# Minibinder variants against a streptococcal PIG-L family deacetylase

This site on a PIG-L family deacetylase from Streptococcus posed a problem of mixed chemistry. Its largely helical surface placed leucines, isoleucines and a valine among charged side chains, so a binder had to cover greasy groups while leaving their charged neighbours access to water or a partner. The starting minibinder, 89 residues long, faced it with two helices and their connecting loop.

Nothing was measured in a lab: structures were predicted, and each effect was judged from the modelled interface.

Target sequence: MVMSDNTKYIFLSPHLDDAIFSCGDYISKLTSEGEIVLVITIFSGYPLSQQLQPSAKQFHKLCNLGKYPIEERKKEDRLACERLQCDFRHLSYYECLYRKDRNGNFLYRHIYSELKNEDTLKNDIIKELLMHLDDKCVVYCPLSLGDHVDHVFVNSIGRALEFMRYKVIYYEDFPYVSDSSMVSYMGKTKELKMYQEELDEKHYIDRISSILCYKSQILIIWKSVEKLLNNIKELYLRNGAAYSIRFWIKK

Starting binder sequence: MSREELEEELERVREEFDETQDELLDVAREKEDNEEFLKEFVRIFNRFFDAEAEANRIEDEDERLRRLIEAARDLDRELREFIRRWRNR

In silico complex, binder last:
Amino acid sequence: MVMSDNTKYIFLSPHLDDAIFSCGDYISKLTSEGEIVLVITIFSGYPLSQQLQPSAKQFHKLCNLGKYPIEERKKEDRLACERLQCDFRHLSYYECLYRKDRNGNFLYRHIYSELKNEDTLKNDIIKELLMHLDDKCVVYCPLSLGDHVDHVFVNSIGRALEFMRYKVIYYEDFPYVSDSSMVSYMGKTKELKMYQEELDEKHYIDRISSILCYKSQILIIWKSVEKLLNNIKELYLRNGAAYSIRFWIKK
Amino acid sequence: MSREELEEELERVREEFDETQDELLDVAREKEDNEEFLKEFVRIFNRFFDAEAEANRIEDEDERLRRLIEAARDLDRELREFIRRWRNR
Repeated sequence: MVMSDNTKYIFLSPHLDDAIFSCGDYISKLTSEGEIVLVITIFSGYPLSQQLQPSAKQFHKLCNLGKYPIEERKKEDRLACERLQCDFRHLSYYECLYRKDRNGNFLYRHIYSELKNEDTLKNDIIKELLMHLDDKCVVYCPLSLGDHVDHVFVNSIGRALEFMRYKVIYYEDFPYVSDSSMVSYMGKTKELKMYQEELDEKHYIDRISSILCYKSQILIIWKSVEKLLNNIKELYLRNGAAYSIRFWIKK
Repeated sequence: MSREELEEELERVREEFDETQDELLDVAREKEDNEEFLKEFVRIFNRFFDAEAEANRIEDEDERLRRLIEAARDLDRELREFIRRWRNR
């Protein structure tokens, strides 16, 4: 048997779950066709310090981190990737509410803050990501719908990789895409062109299977499995095909 | 039943469903790579979505609520039976 050199498909996930939530069906399509897929989660680190700002403490409470510690979320992500037959990497960078400036002051008071200048962190992340990239790879990056600081940050990394001549494709952040205003959507997409990938029922089933691995997140985000499934069906209806996923690429 | 009582009953059915959802997610995490499980899971929810859509076309609000309650109770019953079958396999 001869091992072939295949395109490597890299999905950048701001947090544990994001790329799987958004692209699990397409990842299933790629891996079922024998393609090599790697999901890289950027902000999966947790600071050793117990000094958290009030909004980070509130965020931990809302996300049930006392009940579902970060190592549980990492196990959920590993299981989801195993079900999709893709590889994964969990980087050690901290989520926005843990990040501080050079003076020790927190950069962000809430997760929807405007992205600040973090050039050193951005360069460190890019340097680490380059260890996984080659001239044959395709990088999938969030469009940053919903304006979570970390999604916007990872989008800016994708833009930098594109400037460095990597092929970058932007995925619509699920479930944020469902609540995005037309103005916000147009702003995020105005310099890009859309295309759709056709999928089938197996890919849809595999997306559901992989999302169901994230027990710690599902009920916080959707309140019920019913609402999650309805959210996915509404997205396919918006796309005008039984099973499809929308992507954006530089014109 | 009054409209308010019907709305309260629907909310109560949803609260009872929360426990069923927790068990369903536990079983789903345990049934790695089982296509039959997942197809059946999806079919159960599709029946519920069909019943919900049919109920929402009813103009009389009291009858609509009664049909939504029935659909929600049917979903919970089907899921409980589904969970029991798959935990024994």

Each trial changed the incumbent, the best design up to that point, and was compared with it. All changes were to the binder.

## 1. Glu52Met

With Glu52Met, predicted binding was weaker. Glu52, on the binder's second helix, had sat near the like charge of target Glu226, so a neutral replacement might have seemed helpful. However, the variant could not be placed reliably on the target, leaving no contacts to explain the loss. Glu52 stayed.

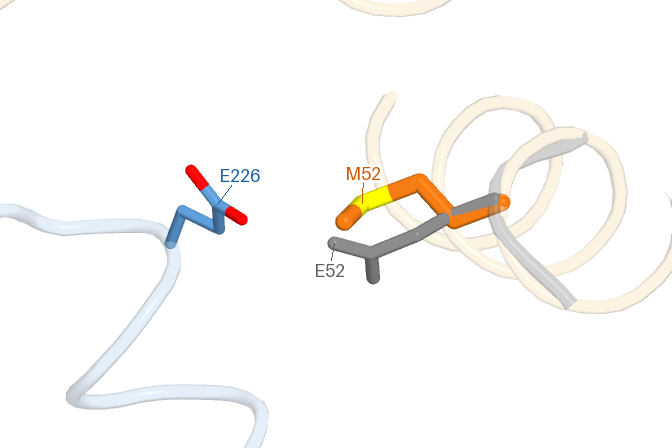
Glu52Met beside target Glu226, with the variant overlaid on the earlier pose; close-ups show the old side chain gray, the new one orange and target residues blue. Here and below, any dashes link polar atoms that lie close in one sampled model; the description keeps to bonds found in a majority of the models.

## 2. Arg29Glu + Glu30Tyr

Arg29Glu + Glu30Tyr left computed binding about level. On the first helix, position 29 exchanged a salt bridge with target Glu72 for one with Lys215, while position 30 had no lasting contact in either form. One ion pair may simply have replaced another of similar value. Neither change was kept.

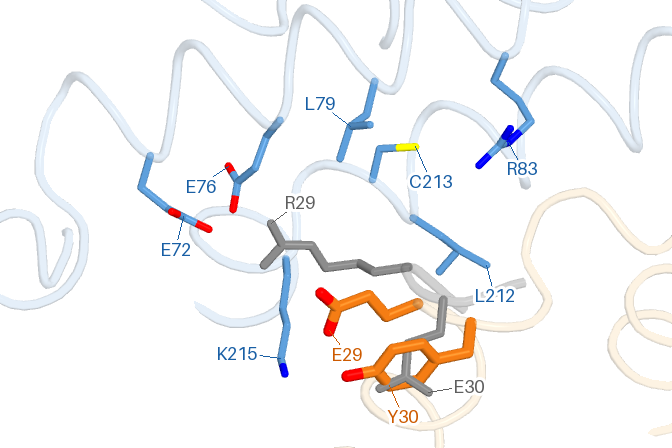
Arg29Glu + Glu30Tyr with target Glu72, Glu76, Leu79, Arg83, Leu212, Cys213 and Lys215.

## 3. Arg29Phe

Computed binding went up sharply with Arg29Phe. The salt bridge to target Glu72 gave way to a ring lying against Leu212, Lys215 and Ile218. Covering these nonpolar side chains and the lysine's hydrocarbon stem probably offered more than either charge tried here. Elsewhere, binder Gln21 gained hydrogen bonds to target Glu226 and binder Leu24 reached Val225, although binder Asp26 lost its bridge to Lys215. This variant became the incumbent.

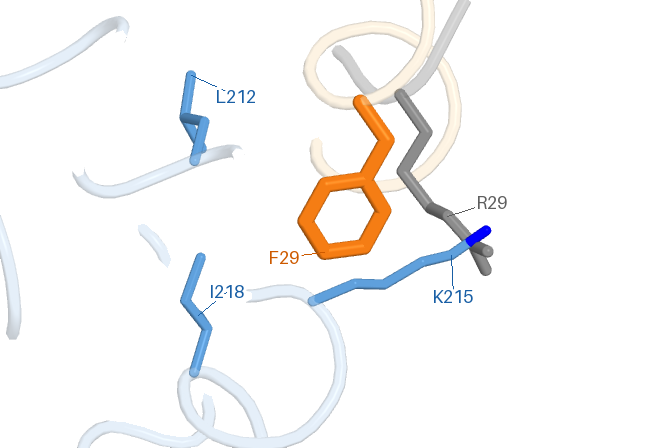
Arg29Phe with target Leu212, Lys215 and Ile218, the old binder overlaid on the new pose.

## 4. Glu19Ala

Glu19Ala made no appreciable difference to predicted binding. Neither side chain at this first-helix position engaged the target consistently, which suggested that the charge was dispensable for the interface. The incumbent stood.

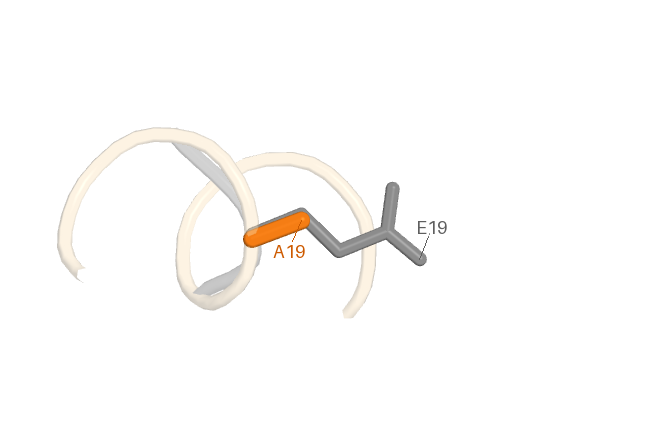
Glu19Ala, with no target residue near enough to draw.

## 5. Asp22Asn + Leu24Phe

Asp22Asn + Leu24Phe was expected to be a much weaker binder. On the first helix, position 22 still had no regular partner, and Phe24 met target Val225 as leucine had. However, binder Arg14 and Gln21 lost their links to the side chain of target Glu226, and binder Ala28 left Leu212. The larger ring may have displaced the helix, but its effect was not separated from that of Asn22. Both were discarded.

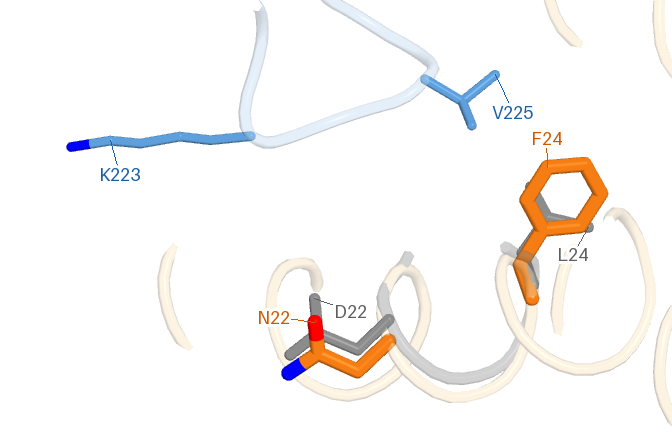
Asp22Asn + Leu24Phe with target Lys223 and Val225.

## 6. Lys39Phe

After Lys39Phe, computed binding was essentially unchanged. This second-helix lysine had rested on target Ile205, and the ring extended the contact to Glu201 and Lys202. Those charged neighbours presumably offered little reward for an aromatic group. Lys39 was retained.

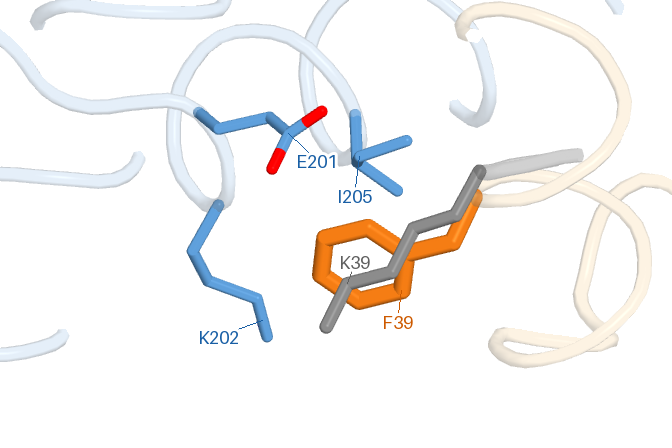
Lys39Phe with target Glu201, Lys202 and Ile205.

## 7. Phe17Leu + Glu32Lys

Predicted binding was stronger with Phe17Leu + Glu32Lys. On the first helix, Phe17 had leaned on target Glu226, which leucine only grazed. In the loop, Lys32 kept the backbone hydrogen bond to target Ser209 and the contact with Leu212, added Cys213, and gave up glutamate's salt bridge with Arg83. The gain could have come from lysine's long stem fitting this patch or from less bulk beside Glu226. Neither change was tested alone, and both entered the incumbent.

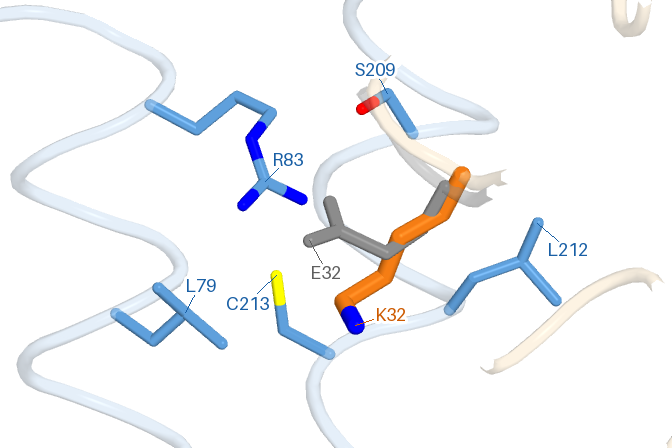
Glu32Lys with target Leu79, Arg83, Ser209, Leu212 and Cys213.

## 8. Lys39Arg

Lys39Arg held computed binding roughly steady. Arginine preserved the contact with target Ile205 and formed a salt bridge with Glu201, while binder Asp50 lost its bridge to Lys233. Surface ion pairs compete with water and often yield little, which may have applied here. The change was not adopted.

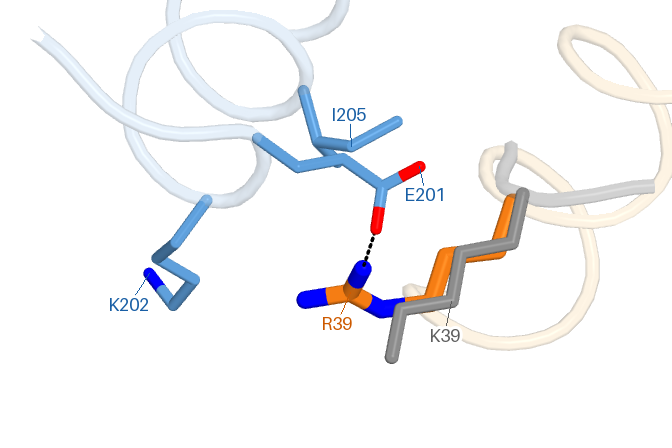
Lys39Arg with target Glu201, Lys202 and Ile205.

## 9. Ala28Trp + Phe49Asp

With Ala28Trp + Phe49Asp, computed binding went down steeply. Ala28 on the first helix had fitted against target Leu212, and Phe49 on the second had covered Glu226, Leu229, Asn230 and Lys233. The variant took a different pose, with Trp28 against target Leu130, Met164 and Tyr166, and Asp49 pairing with Ser156 and Arg159. Crowding at 28, an acid replacing the ring at 49, or both may have spoiled the original fit. The incumbent remained.

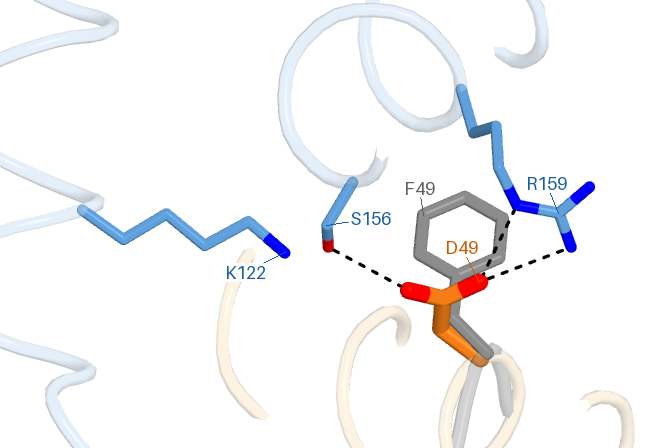
Phe49Asp with target Lys122, Ser156 and Arg159, the old binder overlaid on the new pose.

## 10. Leu38Trp + Phe45Val

Predicted binding was far weaker for Leu38Trp + Phe45Val. On the second helix, Leu38 had contacted target Ile205 and Ser209, while Phe45 had spanned Val225, Glu226 and Leu229. Enlarging one and shrinking the other plausibly disrupted this nonpolar face, but the variant's placement was too uncertain to show how. Neither was carried forward.

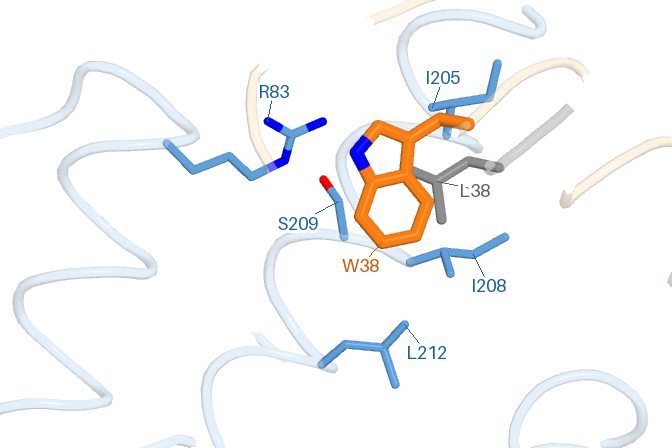
Leu38Trp with target Arg83, Ile205, Ile208, Ser209 and Leu212.

## 11. Lys39Val

Lys39Val was expected to bind about as well as the incumbent. Valine touched target Ile205, just as lysine, phenylalanine and arginine had, so some hydrocarbon at this position appeared sufficient regardless of charge. Binder Arg43 also gained a salt bridge to Glu201, without evident benefit. Lys39 again stayed.

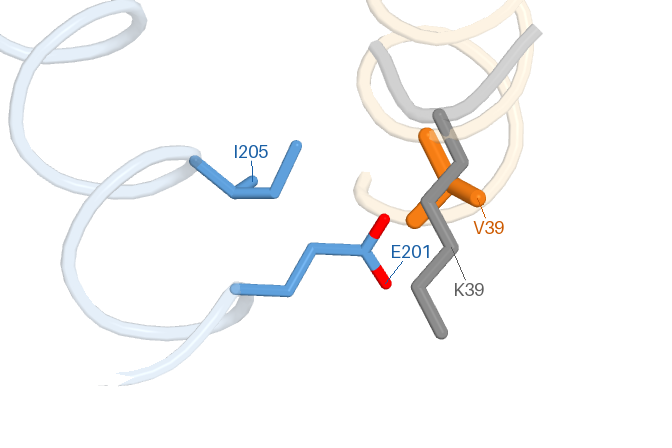
Lys39Val with target Glu201 and Ile205.

## 12. Phe29Ile + Asp33Leu

Phe29Ile + Asp33Leu sent computed binding down. Where the ring had covered target Leu212, Lys215 and Ile218, isoleucine merely brushed Leu212. In the loop, Leu33 replaced a salt bridge to target Arg83 with packing against Arg83, Ser209 and Leu212. Binder Leu24 and Ala28 also lost their contacts. Shorter reach at 29 was a likely cause given trial 3, though losing the aspartate could have contributed. The pair was dropped.

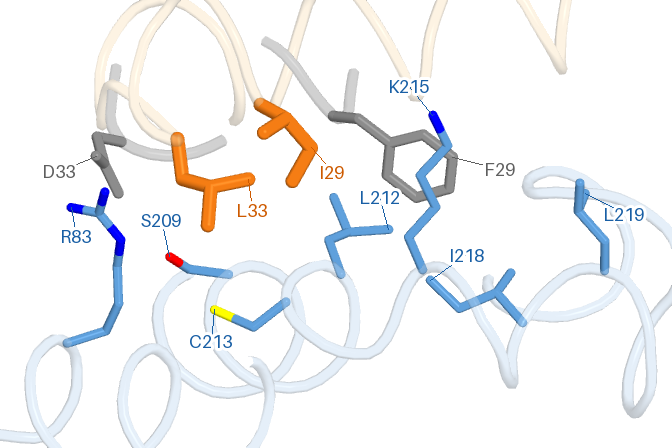
Phe29Ile + Asp33Leu with target Arg83, Ser209, Leu212, Cys213, Lys215, Ile218 and Leu219.

## 13. Lys32Trp + Asp50Gln

Predicted binding was much the same with Lys32Trp + Asp50Gln. Tryptophan kept lysine's contacts, including the backbone hydrogen bond to target Ser209, and added Leu79 and Arg83. On the second helix, Gln50 lacked aspartate's salt bridge to target Lys233. A gain and a loss may have cancelled, or both may have mattered little. The incumbent was kept.

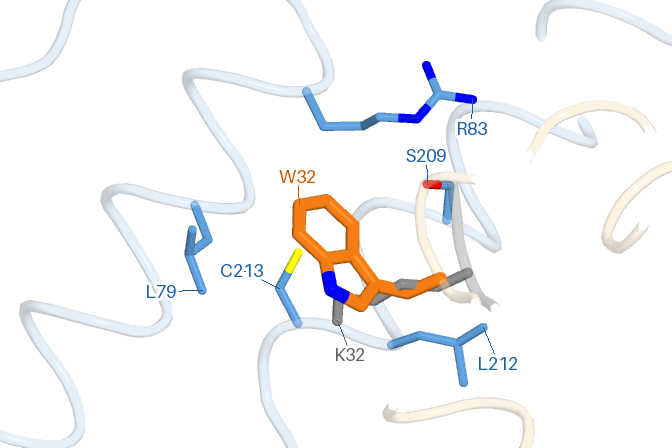
Lys32Trp with target Leu79, Arg83, Ser209, Leu212 and Cys213.

## 14. Phe49Glu

Phe49Glu was expected to be a weaker binder. Glutamate formed a salt bridge with target Lys233 but surrendered the ring's packing across Glu226, Leu229, Asn230 and Lys233. Binder Asp50 lost its own bridge to that lysine, and binder Phe29 shifted from Leu212 and Ile218 to Leu79 and Cys213. The new ion pair apparently could not replace broad surface coverage, and Phe49 stayed.

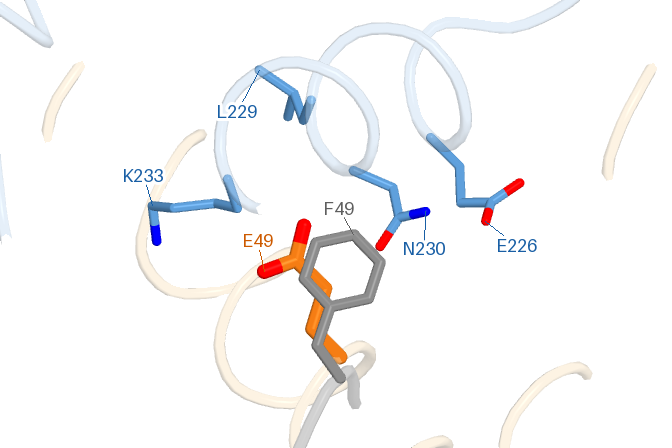
Phe49Glu with target Glu226, Leu229, Asn230 and Lys233.

## 15. Phe41Leu

Computed binding went up with Phe41Leu. On the second helix, phenylalanine had touched target Val225 and Leu229, whereas leucine met only Val225. The contacts did not explain the gain, though a smaller nonpolar side chain may have sat with less strain. The change joined the incumbent.

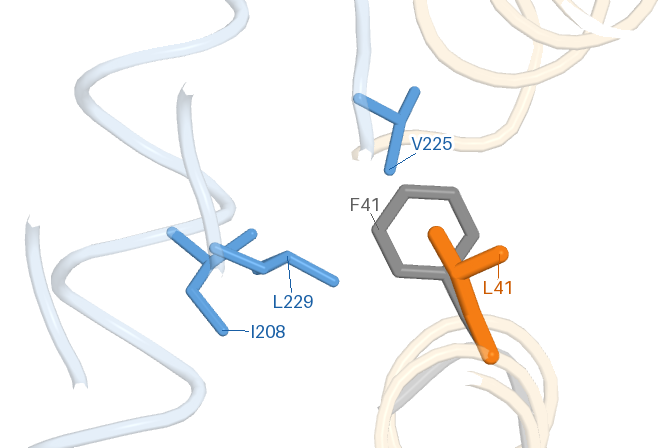
Phe41Leu with target Ile208, Val225 and Leu229.

## 16. Phe45Ala

Phe45Ala made predicted binding weaker. The ring had lain across target Val225, Glu226 and Leu229, while alanine scarcely reached Leu229. Binder Arg14 and Gln21 also lost their polar links to Glu226, suggesting that the ring both covered nonpolar surface and helped position nearby contacts. Phe45 was retained.

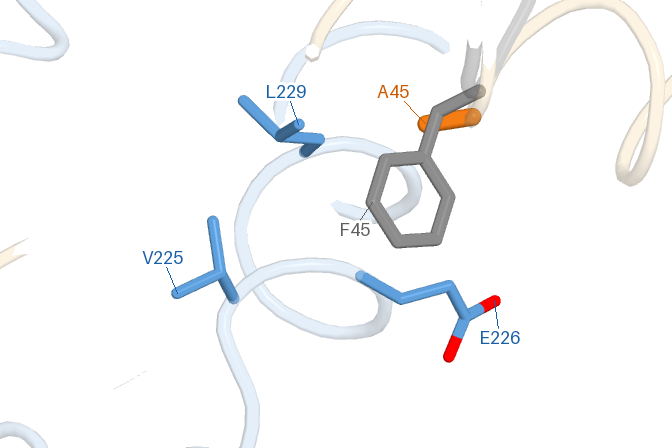
Phe45Ala with target Val225, Glu226 and Leu229.

## The final design

The best design overall came from trial 15 and carried Phe17Leu + Arg29Phe + Glu32Lys + Phe41Leu. Its predicted binding was far stronger than that of the start.

Final binder sequence: MSREELEEELERVREELDETQDELLDVAFEKKDNEEFLKELVRIFNRFFDAEAEANRIEDEDERLRRLIEAARDLDRELREFIRRWRNR

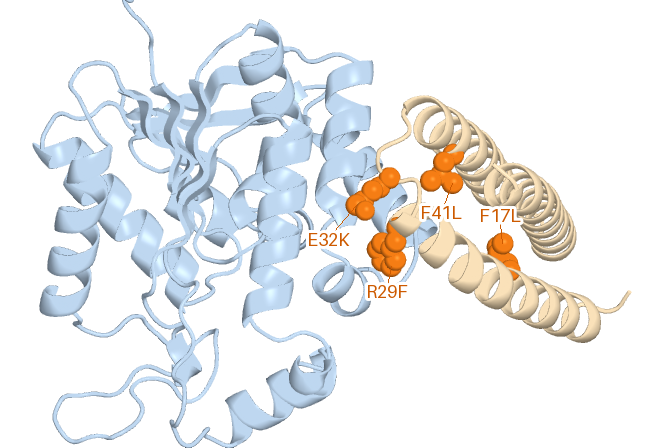
The final complex, with the target pale blue, the binder pale orange and side chains differing from the start as orange spheres.

## What this target wants from a binder

The predictions favored nonpolar side chains sized to their positions. Phenylalanine suited binder position 29 against target Leu212, Lys215 and Ile218, position 45 over Val225, Glu226 and Leu229, and position 49 along the stretch from Glu226 to Lys233. At 41, leucine was preferred to a ring. Binder Leu24, Ala28 and Leu38 added further packing, and were varied only in paired changes.

Polar contacts bordered this core in the favored model: binder Arg14 and Gln21 with target Glu226, Lys32 through a backbone hydrogen bond with target Ser209, and Asp33 with target Arg83. Binder position 39 tolerated charged, aromatic and branched side chains alike.

The predictions argued against a charge at 29, an acid at 49, a small residue at 45 and methionine at 52. More tentatively, they disfavored large aromatics at 24, 28 and 38. A new salt bridge was no assurance of stronger computed binding, particularly when it cost a well-placed ring.